# Side-chain substitutions in a minibinder against Hydrogenovibrio crunogenus dUTPase

The target is deoxyuridine 5'-triphosphate nucleotidohydrolase (dUTPase) from Hydrogenovibrio crunogenus, an enzyme that hydrolyzes dUTP to dUMP. The site spans several strands and neighboring loops, mixing hydrophobic side chains with acidic residues and exposed backbone.

Target sequence: MTMQVQYKILDPRLGKEIEMPHYGTKGSAGLDLRACIENDMIIEPGQTVLIPTGMAIHLDDPGLAAMLLPRSGLGHKHGIVLGNLVGLIDSDYQGPLMVSCWNRSEEAYNVTVGERIAQMVIVPVLQPVFTQVEEFGDATERGEGGFGHTGSH

Starting 63-residue minibinder: MTKRELYAAFVEIAQDMFKENGAYSQNDKVMRKFSIERFAEKYGKDKEAYKQFKAYAKEIFPQ

Predicted complex (target, then binder):
């Protein structure tokens, strides 16, 4: 079965005047997020601004996280990246998705209404219990090598 | 206020907080509390709008 993630539209322009985010191809890792700003805006060199995406998600599975990342073209060619480098979205966060958008270049960048300003990737994550030890042991054995040890500690 | 207007008000507040703090929090309780306080500071004379925004903030930050 295909994995499902719940989302809410917070800006009613999404899915109407502003295209709803979608994966570009079957093999796309990222879902491009749209700038749901009221008017086009200039990000000056070195400036970081908060850009609304007009939506929220709920992963609800602690084995999942979402990562907000730069779009490669914007990041490489225009220096438009994220001020927090990666926006890590926890599985229990239900609030609005926002992009900390940093212009690391020396030229102003004009963000247009509805522009694809970042991408979102859903990733598996682990939250293990960390066990303190003095020395590392073998993963498969209790102090003896190979098969056939008695197994008593 | 419509949902659109409530969202727009929240976005303005969040952008102002971001300018002041340099970050956007994923803490529902923090964001709910401070966005409501900021709304009251900007629009506190309109008690119906305040009541609507308070309910909206609880809806979008339910934790």
């Amino acid at each position: 079965m295909t994995m499902q993630v719940q989302y809410k539209i917070l800006d009613p322009r999404l899915g109407k005047e502003i295209e709803m985010p979608h994966y570009g191809t079957k093999g796309s890792a990222g879902l491009d997020l749209r700038a749901c700003i009221e008017n086009d805006m200039i990000i000056e060199p070195g400036q970081t601004v908060l850009i609304p995406t007009g939506m929220a998600i709920h992963l609800d599975d602690p084995g999942l996280a979402a990562m907000l990342l730069p779009r490669s073209g914007l990041g490489h060619k225009h220096g438009i990246v994220l001020g927090n480098l990666v926006g890590l979205i926890d599985s229990d966060y239900q609030g609005p998705l926002m992009v900390s958008c940093w212009n690391r270049s020396e030229e102003a960048y004009n963000v247009t209404v509805g522009e694809r300003i970042a991408q979102m990737v859903i990733v598996p994550v682990l939250q293990p219990v960390f066990t303190q030890v003095e020395e590392f042991g073998d993963a498969t054995e209790r102090g003896e090598g190979g098969f056939g040890h008695t197994g008593s500690h | 206020m419509t949902k659109r207007e409530l969202y727009a008000a929240f976005v303005e507040i969040a952008q102002d907080m971001f300018k002041e703090n340099g970050a956007y929090s994923q803490n529902d309780k923090v964001m709910r509390k401070f966005s409501i306080e900021r709304f009251a500071e900007k629009y506190g004379k309109d008690k119906e709008a305040y009541k609507q925004f308070k309910a909206y903030a609880k809806e979008i930050f339910p934790q």

All complexes here were modeled, so every structure and binding outcome is a prediction rather than a measurement. Substitutions are always in the binder, and each mutant was compared with the parent, meaning the best design up to that point.

## Y24A

Binder Y24, in a loop, lay against target L50 and M98 and hydrogen-bonded to target Y93 and the P96 backbone. Under Y24A, predicted affinity fell sharply. Alanine made no steady contact, and binder Q26 lost its packing against target I89 and Y93, although binder D28 now met Y93. A methyl group probably could not fill the space left by the ring.

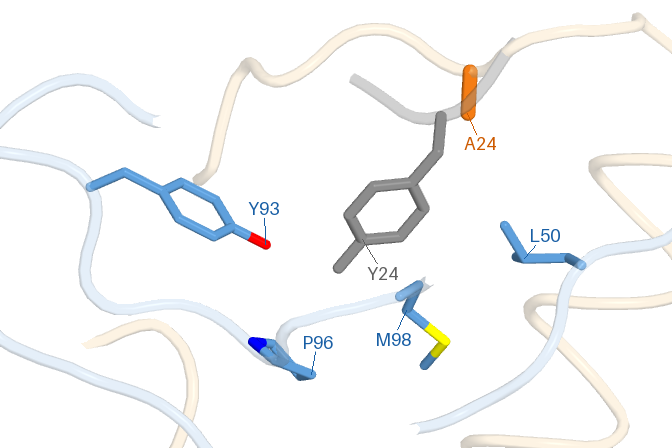
Y24A beside target L50, Y93, P96 and M98, with the old side chain gray, the new one orange and target residues blue. Throughout, dashed lines are the polar contacts of just the one model drawn; only those that persist from model to model count as bonds in the text.

## Q26W

Loop residue Q26 hydrogen-bonded to the backbone of target L88 and D90 and rested against I89 and Y93. Q26W left the design an about equally good binder in the model. Tryptophan gave up those bonds but contacted target L68, I89, Y93, L97 and M98, while binder D28 and F61 gained contacts. Added hydrophobic burial may have offset the lost polar interactions. The parent kept glutamine.

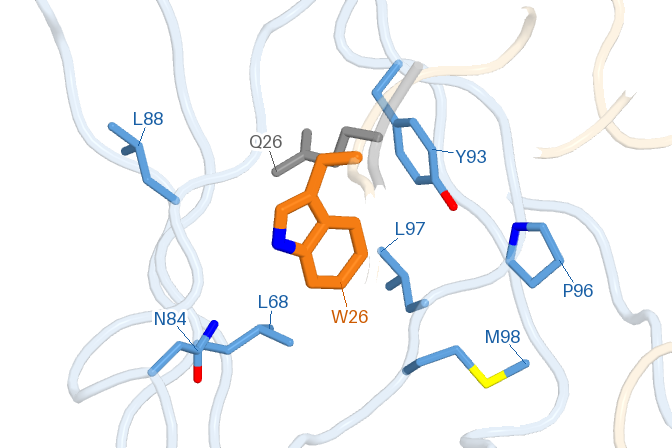
Q26W among target L68, L88, Y93, L97 and M98.

## Q63N

The binder's C-terminal Q63 only grazed target D92 and Q94. Variant Q63N brought a predicted affinity gain and became the parent. Asparagine hydrogen-bonded to the target D92 backbone, probably because the shorter side chain placed its amide better.

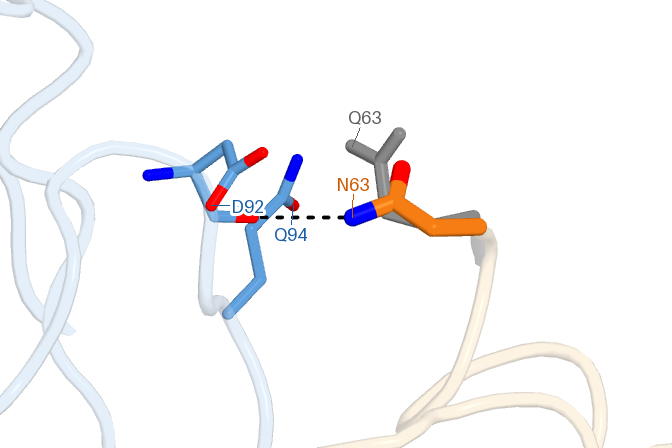
Q63N near target D92 and Q94.

## A40K

A40, in the binder's second helix, had no steady contact with the target. With A40K engineered in, the target was predicted to find the binder an essentially unchanged partner. Lysine made no lasting contact either, and it was not kept.

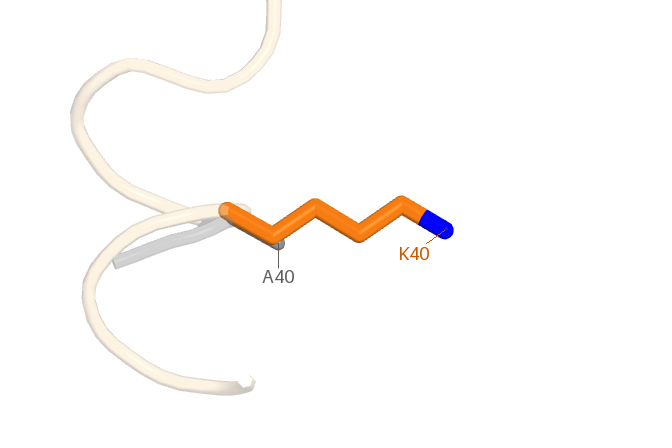
A40K, with no target residue close enough to draw.

## F10I

F10, in the binder's first helix, leaned on target P96 and M98. For F10I, the predicted direction of binding was downward. Isoleucine only brushed P96, and binder Q26 lost its bonds to the target backbone, though binder D28 gained one to target Q94. The shorter, branched side chain apparently lacked the ring's reach.

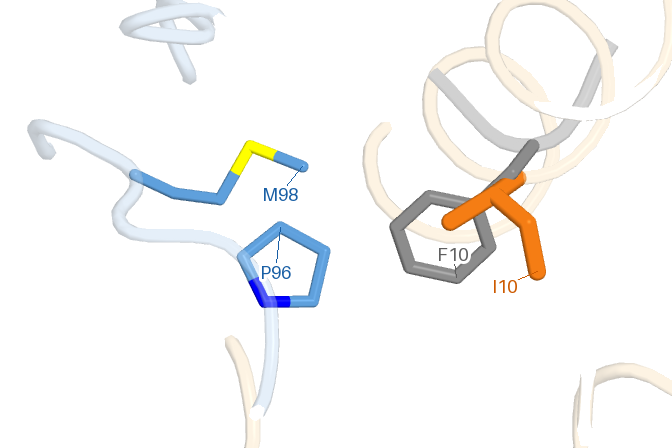
F10I beside target P96 and M98.

## F18L

F18, further along the first helix, covered target T48, V49, L50 and S100. After F18L, the binder was expected to bind more loosely. Leucine kept the other contacts but missed S100, and binder F10 lost target M98. New contacts from binder Y7, V11 and F61 did not make up for this, suggesting that the strand surface suits a broad ring.

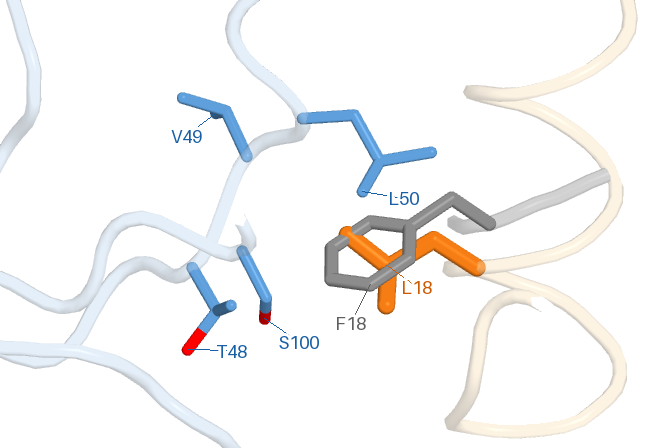
F18L against target T48, V49, L50 and S100.

## Q15L

Q15, in the first helix, touched target L50 and hydrogen-bonded to its backbone. Under Q15L, computed affinity dropped steeply. Leucine still touched L50 but could not make the bond. Covering a polar backbone group without giving it a partner is costly, which may explain the size of the loss.

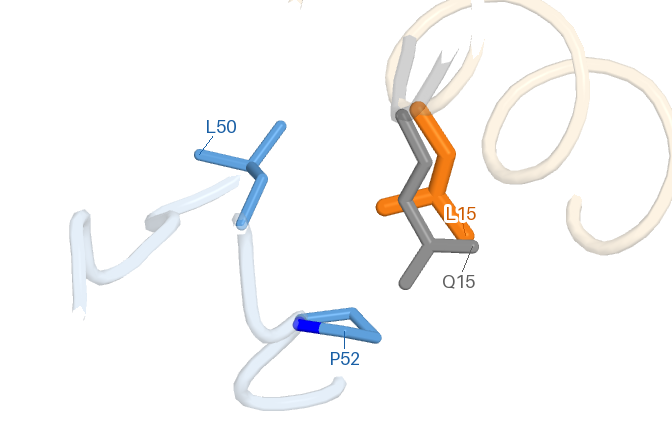
Q15L near target L50 and P52.

## D28E

D28, in the second helix, made only glancing contact with target Y93. D28E made the design a stronger predicted binder and was carried forward alongside Q63N. Glutamate settled against target Y93 and Q94 and hydrogen-bonded to the Q94 backbone, while the backbone of binder E59 gained a bond to target K8. The extra methylene probably gave the same charge a more useful reach.

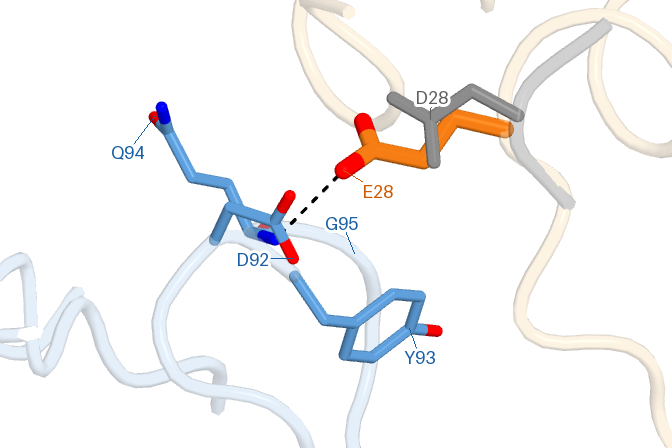
D28E beside target D92, Y93, Q94 and G95.

## A40K on the Q63N + D28E parent

Binder A40 still had no steady target contact in this parent. Variant A40K came out at about parity in predicted affinity and was not kept. Lysine again found no partner. Binder K3 gained a contact with target P12, far from the substitution and without evident benefit.

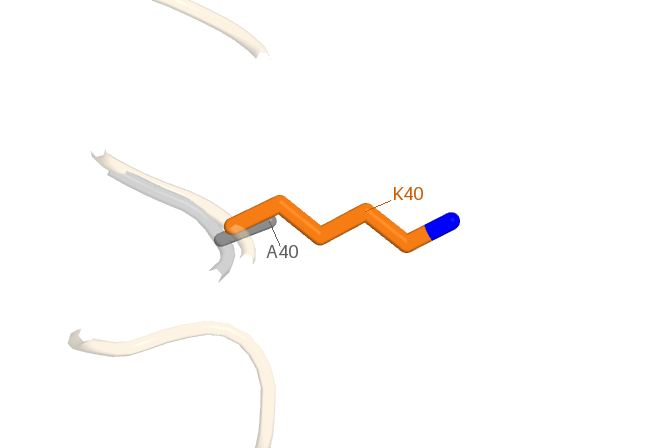
A40K on the updated parent, with no target residue near enough to show.

## Y7S

Y7, in the first helix, nestled against target L10, D11, P52 and G54 and hydrogen-bonded to the G54 backbone. With Y7S, the target was predicted to find the binder a looser partner. Serine bonded to the target L10 backbone but lost the ring's packing, the likely cause. Binder Y24 also lost its bond to target P96.

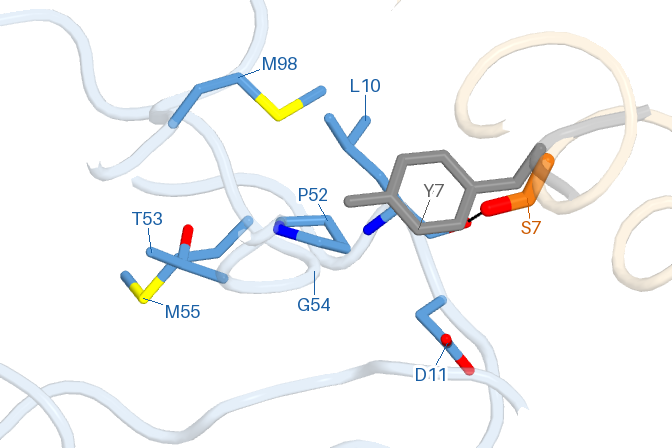
Y7S near target L10, D11, P52 and G54.

## K45E

K45, in a binder loop, had no steady contact with the target. For K45E, predicted binding showed no clear shift in either direction. Glutamate also stayed clear of the target, presumably too distant for the charge reversal to matter. The parent kept lysine.

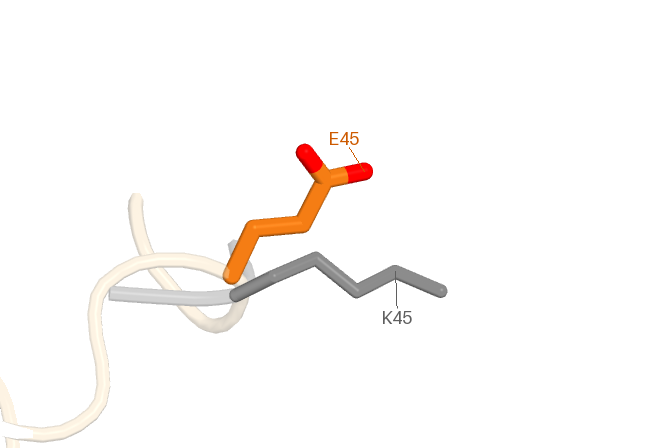
K45E, with no target residue within drawing range.

## Y7K

This mutant put lysine in place of binder Y7, whose ring met target L10, D11, P52 and G54. After Y7K, the binder was expected to bind far more loosely. The model could not place it on the target with confidence, so no new contacts can be described. Even with acidic target D11 nearby, a flexible, charged chain may be a poor substitute for a flat ring.

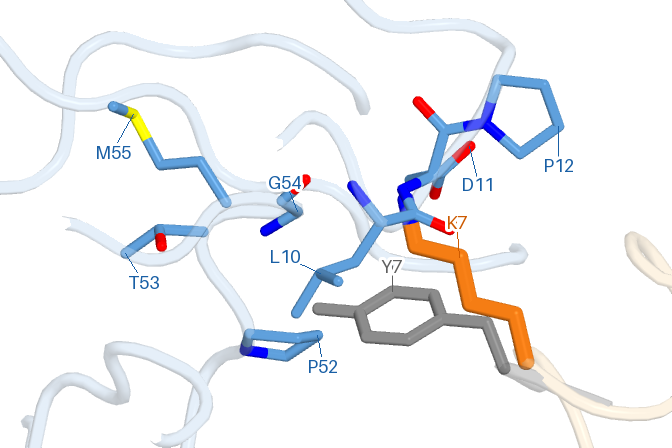
Y7K laid onto the parent's pose, near target L10, D11, P52 and G54.

## F18E

Here glutamate replaced the binder F18 ring that spanned target T48, V49, L50 and S100. Under F18E, predicted affinity moved downward. Glutamate reached only L50, and binder F10 lost target M98. As with leucine, reduced coverage is a likely cause, here with a charge beside a hydrophobic residue.

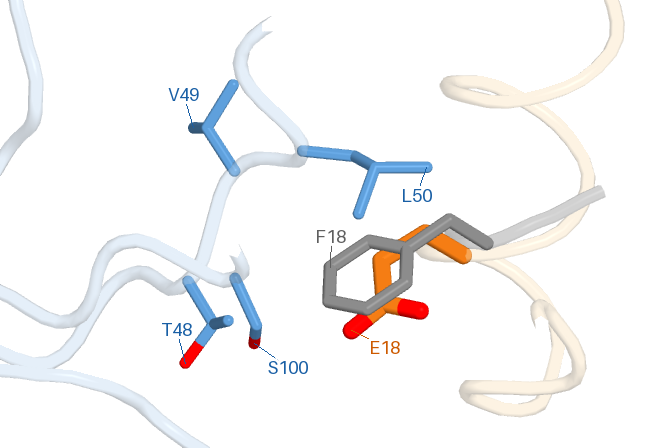
F18E facing target T48, V49, L50 and S100.

## F18L on the Q63N + D28E parent

Leucine was tried again at binder F18, which still lay over target T48, V49, L50 and S100. F18L left the design a weaker predicted binder. Target S100 was again out of reach, and target M98 lost binder F10 while gaining V11. The repeat supported a need for the ring's breadth.

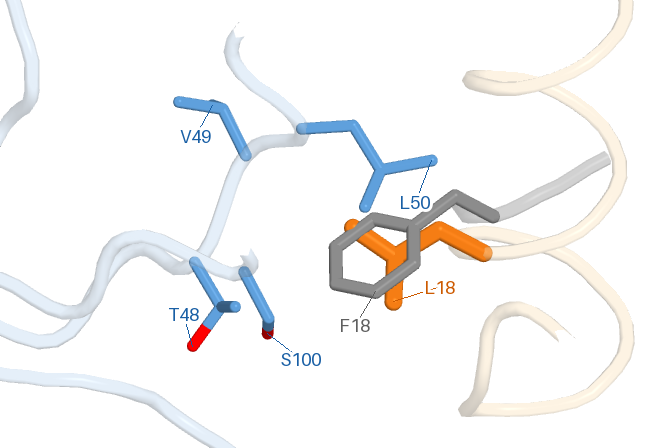
F18L on the updated parent, beside target T48, V49, L50 and S100.

## Y7F

This substitution removed the hydroxyl from binder Y7, which bonded to the target G54 backbone and contacted L10, D11, P52 and G54. Variant Y7F gave roughly the parent's predicted affinity. Phenylalanine kept the packing, while the G54 bond and binder Y24's bond to target P96 disappeared. Taken with serine and lysine, this suggested that the ring mattered more than the hydroxyl. The parent kept tyrosine.

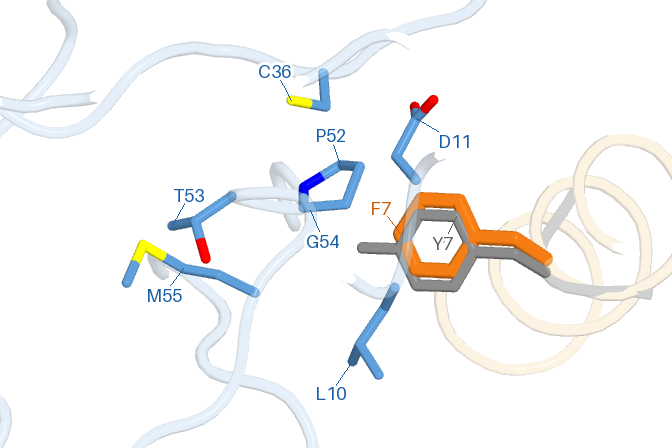
Y7F among target L10, D11, P52 and G54.

## F61I

F61, in the binder's C-terminal loop, lay over target G95 and P96. With F61I, the model made the binder a looser partner for the target. Isoleucine retained only P96, binder Y24 lost its hydrogen bonds, and binder Q26 lost target I89. Binder E28 and I60 gained contacts, but a flat ring probably fits this glycine-proline stretch better.

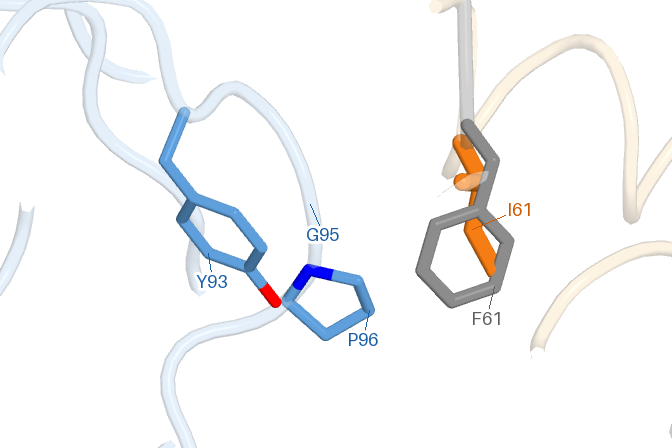
F61I beside target Y93, G95 and P96.

## V11F

V11, in the first helix, touched target P52. For V11F, the predicted direction of binding was steeply downward. Phenylalanine kept P52 and reached target I37 and E38, but binder Y24 lost its hydrogen bonds and binder I60 moved from target P96 to L10. The extra bulk may have pushed the binder out of register despite the added contacts.

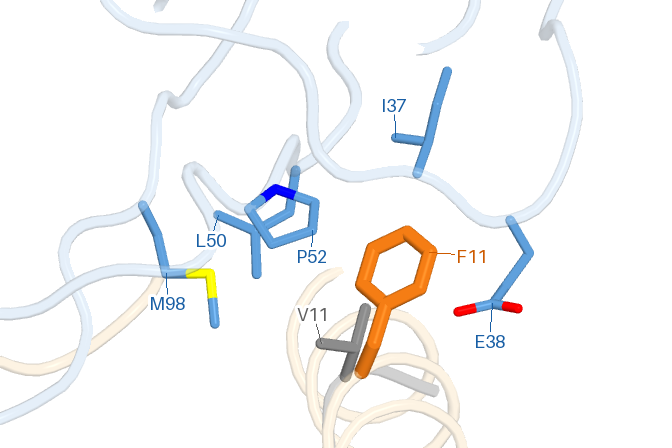
V11F near target I37, E38, L50 and P52.

## Y24F

Binder Y24 still met target L50 and M98 and hydrogen-bonded to Y93 and the P96 backbone. After Y24F, the binder was expected to bind about as before. Phenylalanine lost the bonds but kept the packing, so the large loss with alanine probably reflected the missing ring. The parent kept tyrosine.

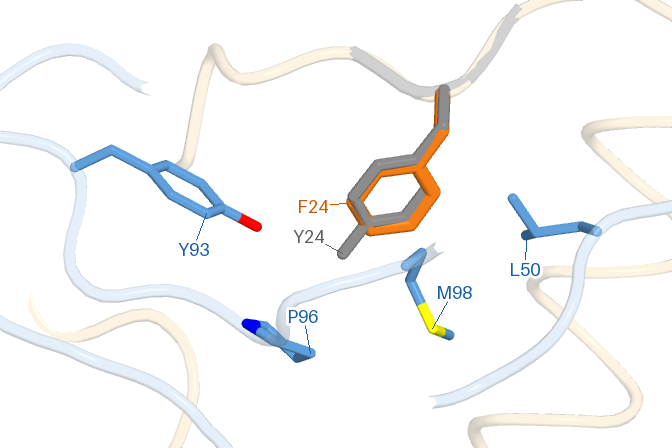
Y24F beside target L50, Y93, P96 and M98.

## The resulting design

The best design was Q63N + D28E. It was predicted to bind better than the start, with a confidently modeled interface.

Final sequence: MTKRELYAAFVEIAQDMFKENGAYSQNEKVMRKFSIERFAEKYGKDKEAYKQFKAYAKEIFPN

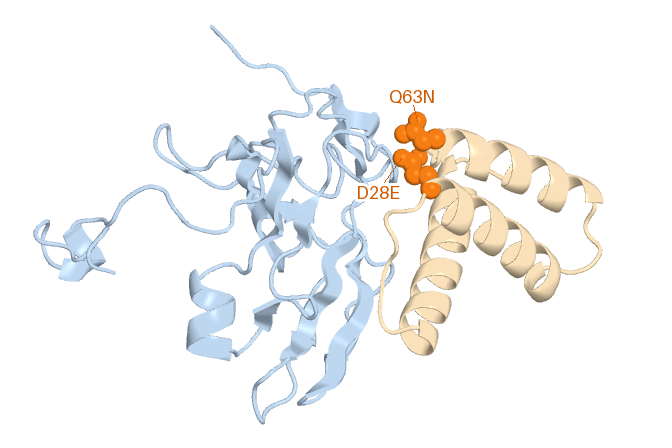
The final complex, with the target pale blue, the binder pale orange and the substituted side chains N63 and E28 as orange spheres.

## What this target wants from a binder

The predictions favor aromatic rings at binder position 7 (against target L10, D11, P52 and G54), 10 (P96 and M98), 18 (T48 to L50, and S100), 24 (L50 and M98) and 61 (G95 and P96). Tyrosine and phenylalanine were about equivalent at 7 and 24.

They also favor polar side chains of the right length to reach the target backbone: binder Q15 to L50, E28 to Q94 and N63 to D92. Binder position 26 accepted either glutamine's hydrogen bonds or tryptophan's packing, and charge changes at 40 and 45 made little difference. Binder R4 formed a salt bridge with target E38 but was never varied.

On this evidence, avoid replacing the rings with small, aliphatic or charged side chains, removing the amide at binder position 15, or crowding position 11, where valine suited target P52 far better than phenylalanine.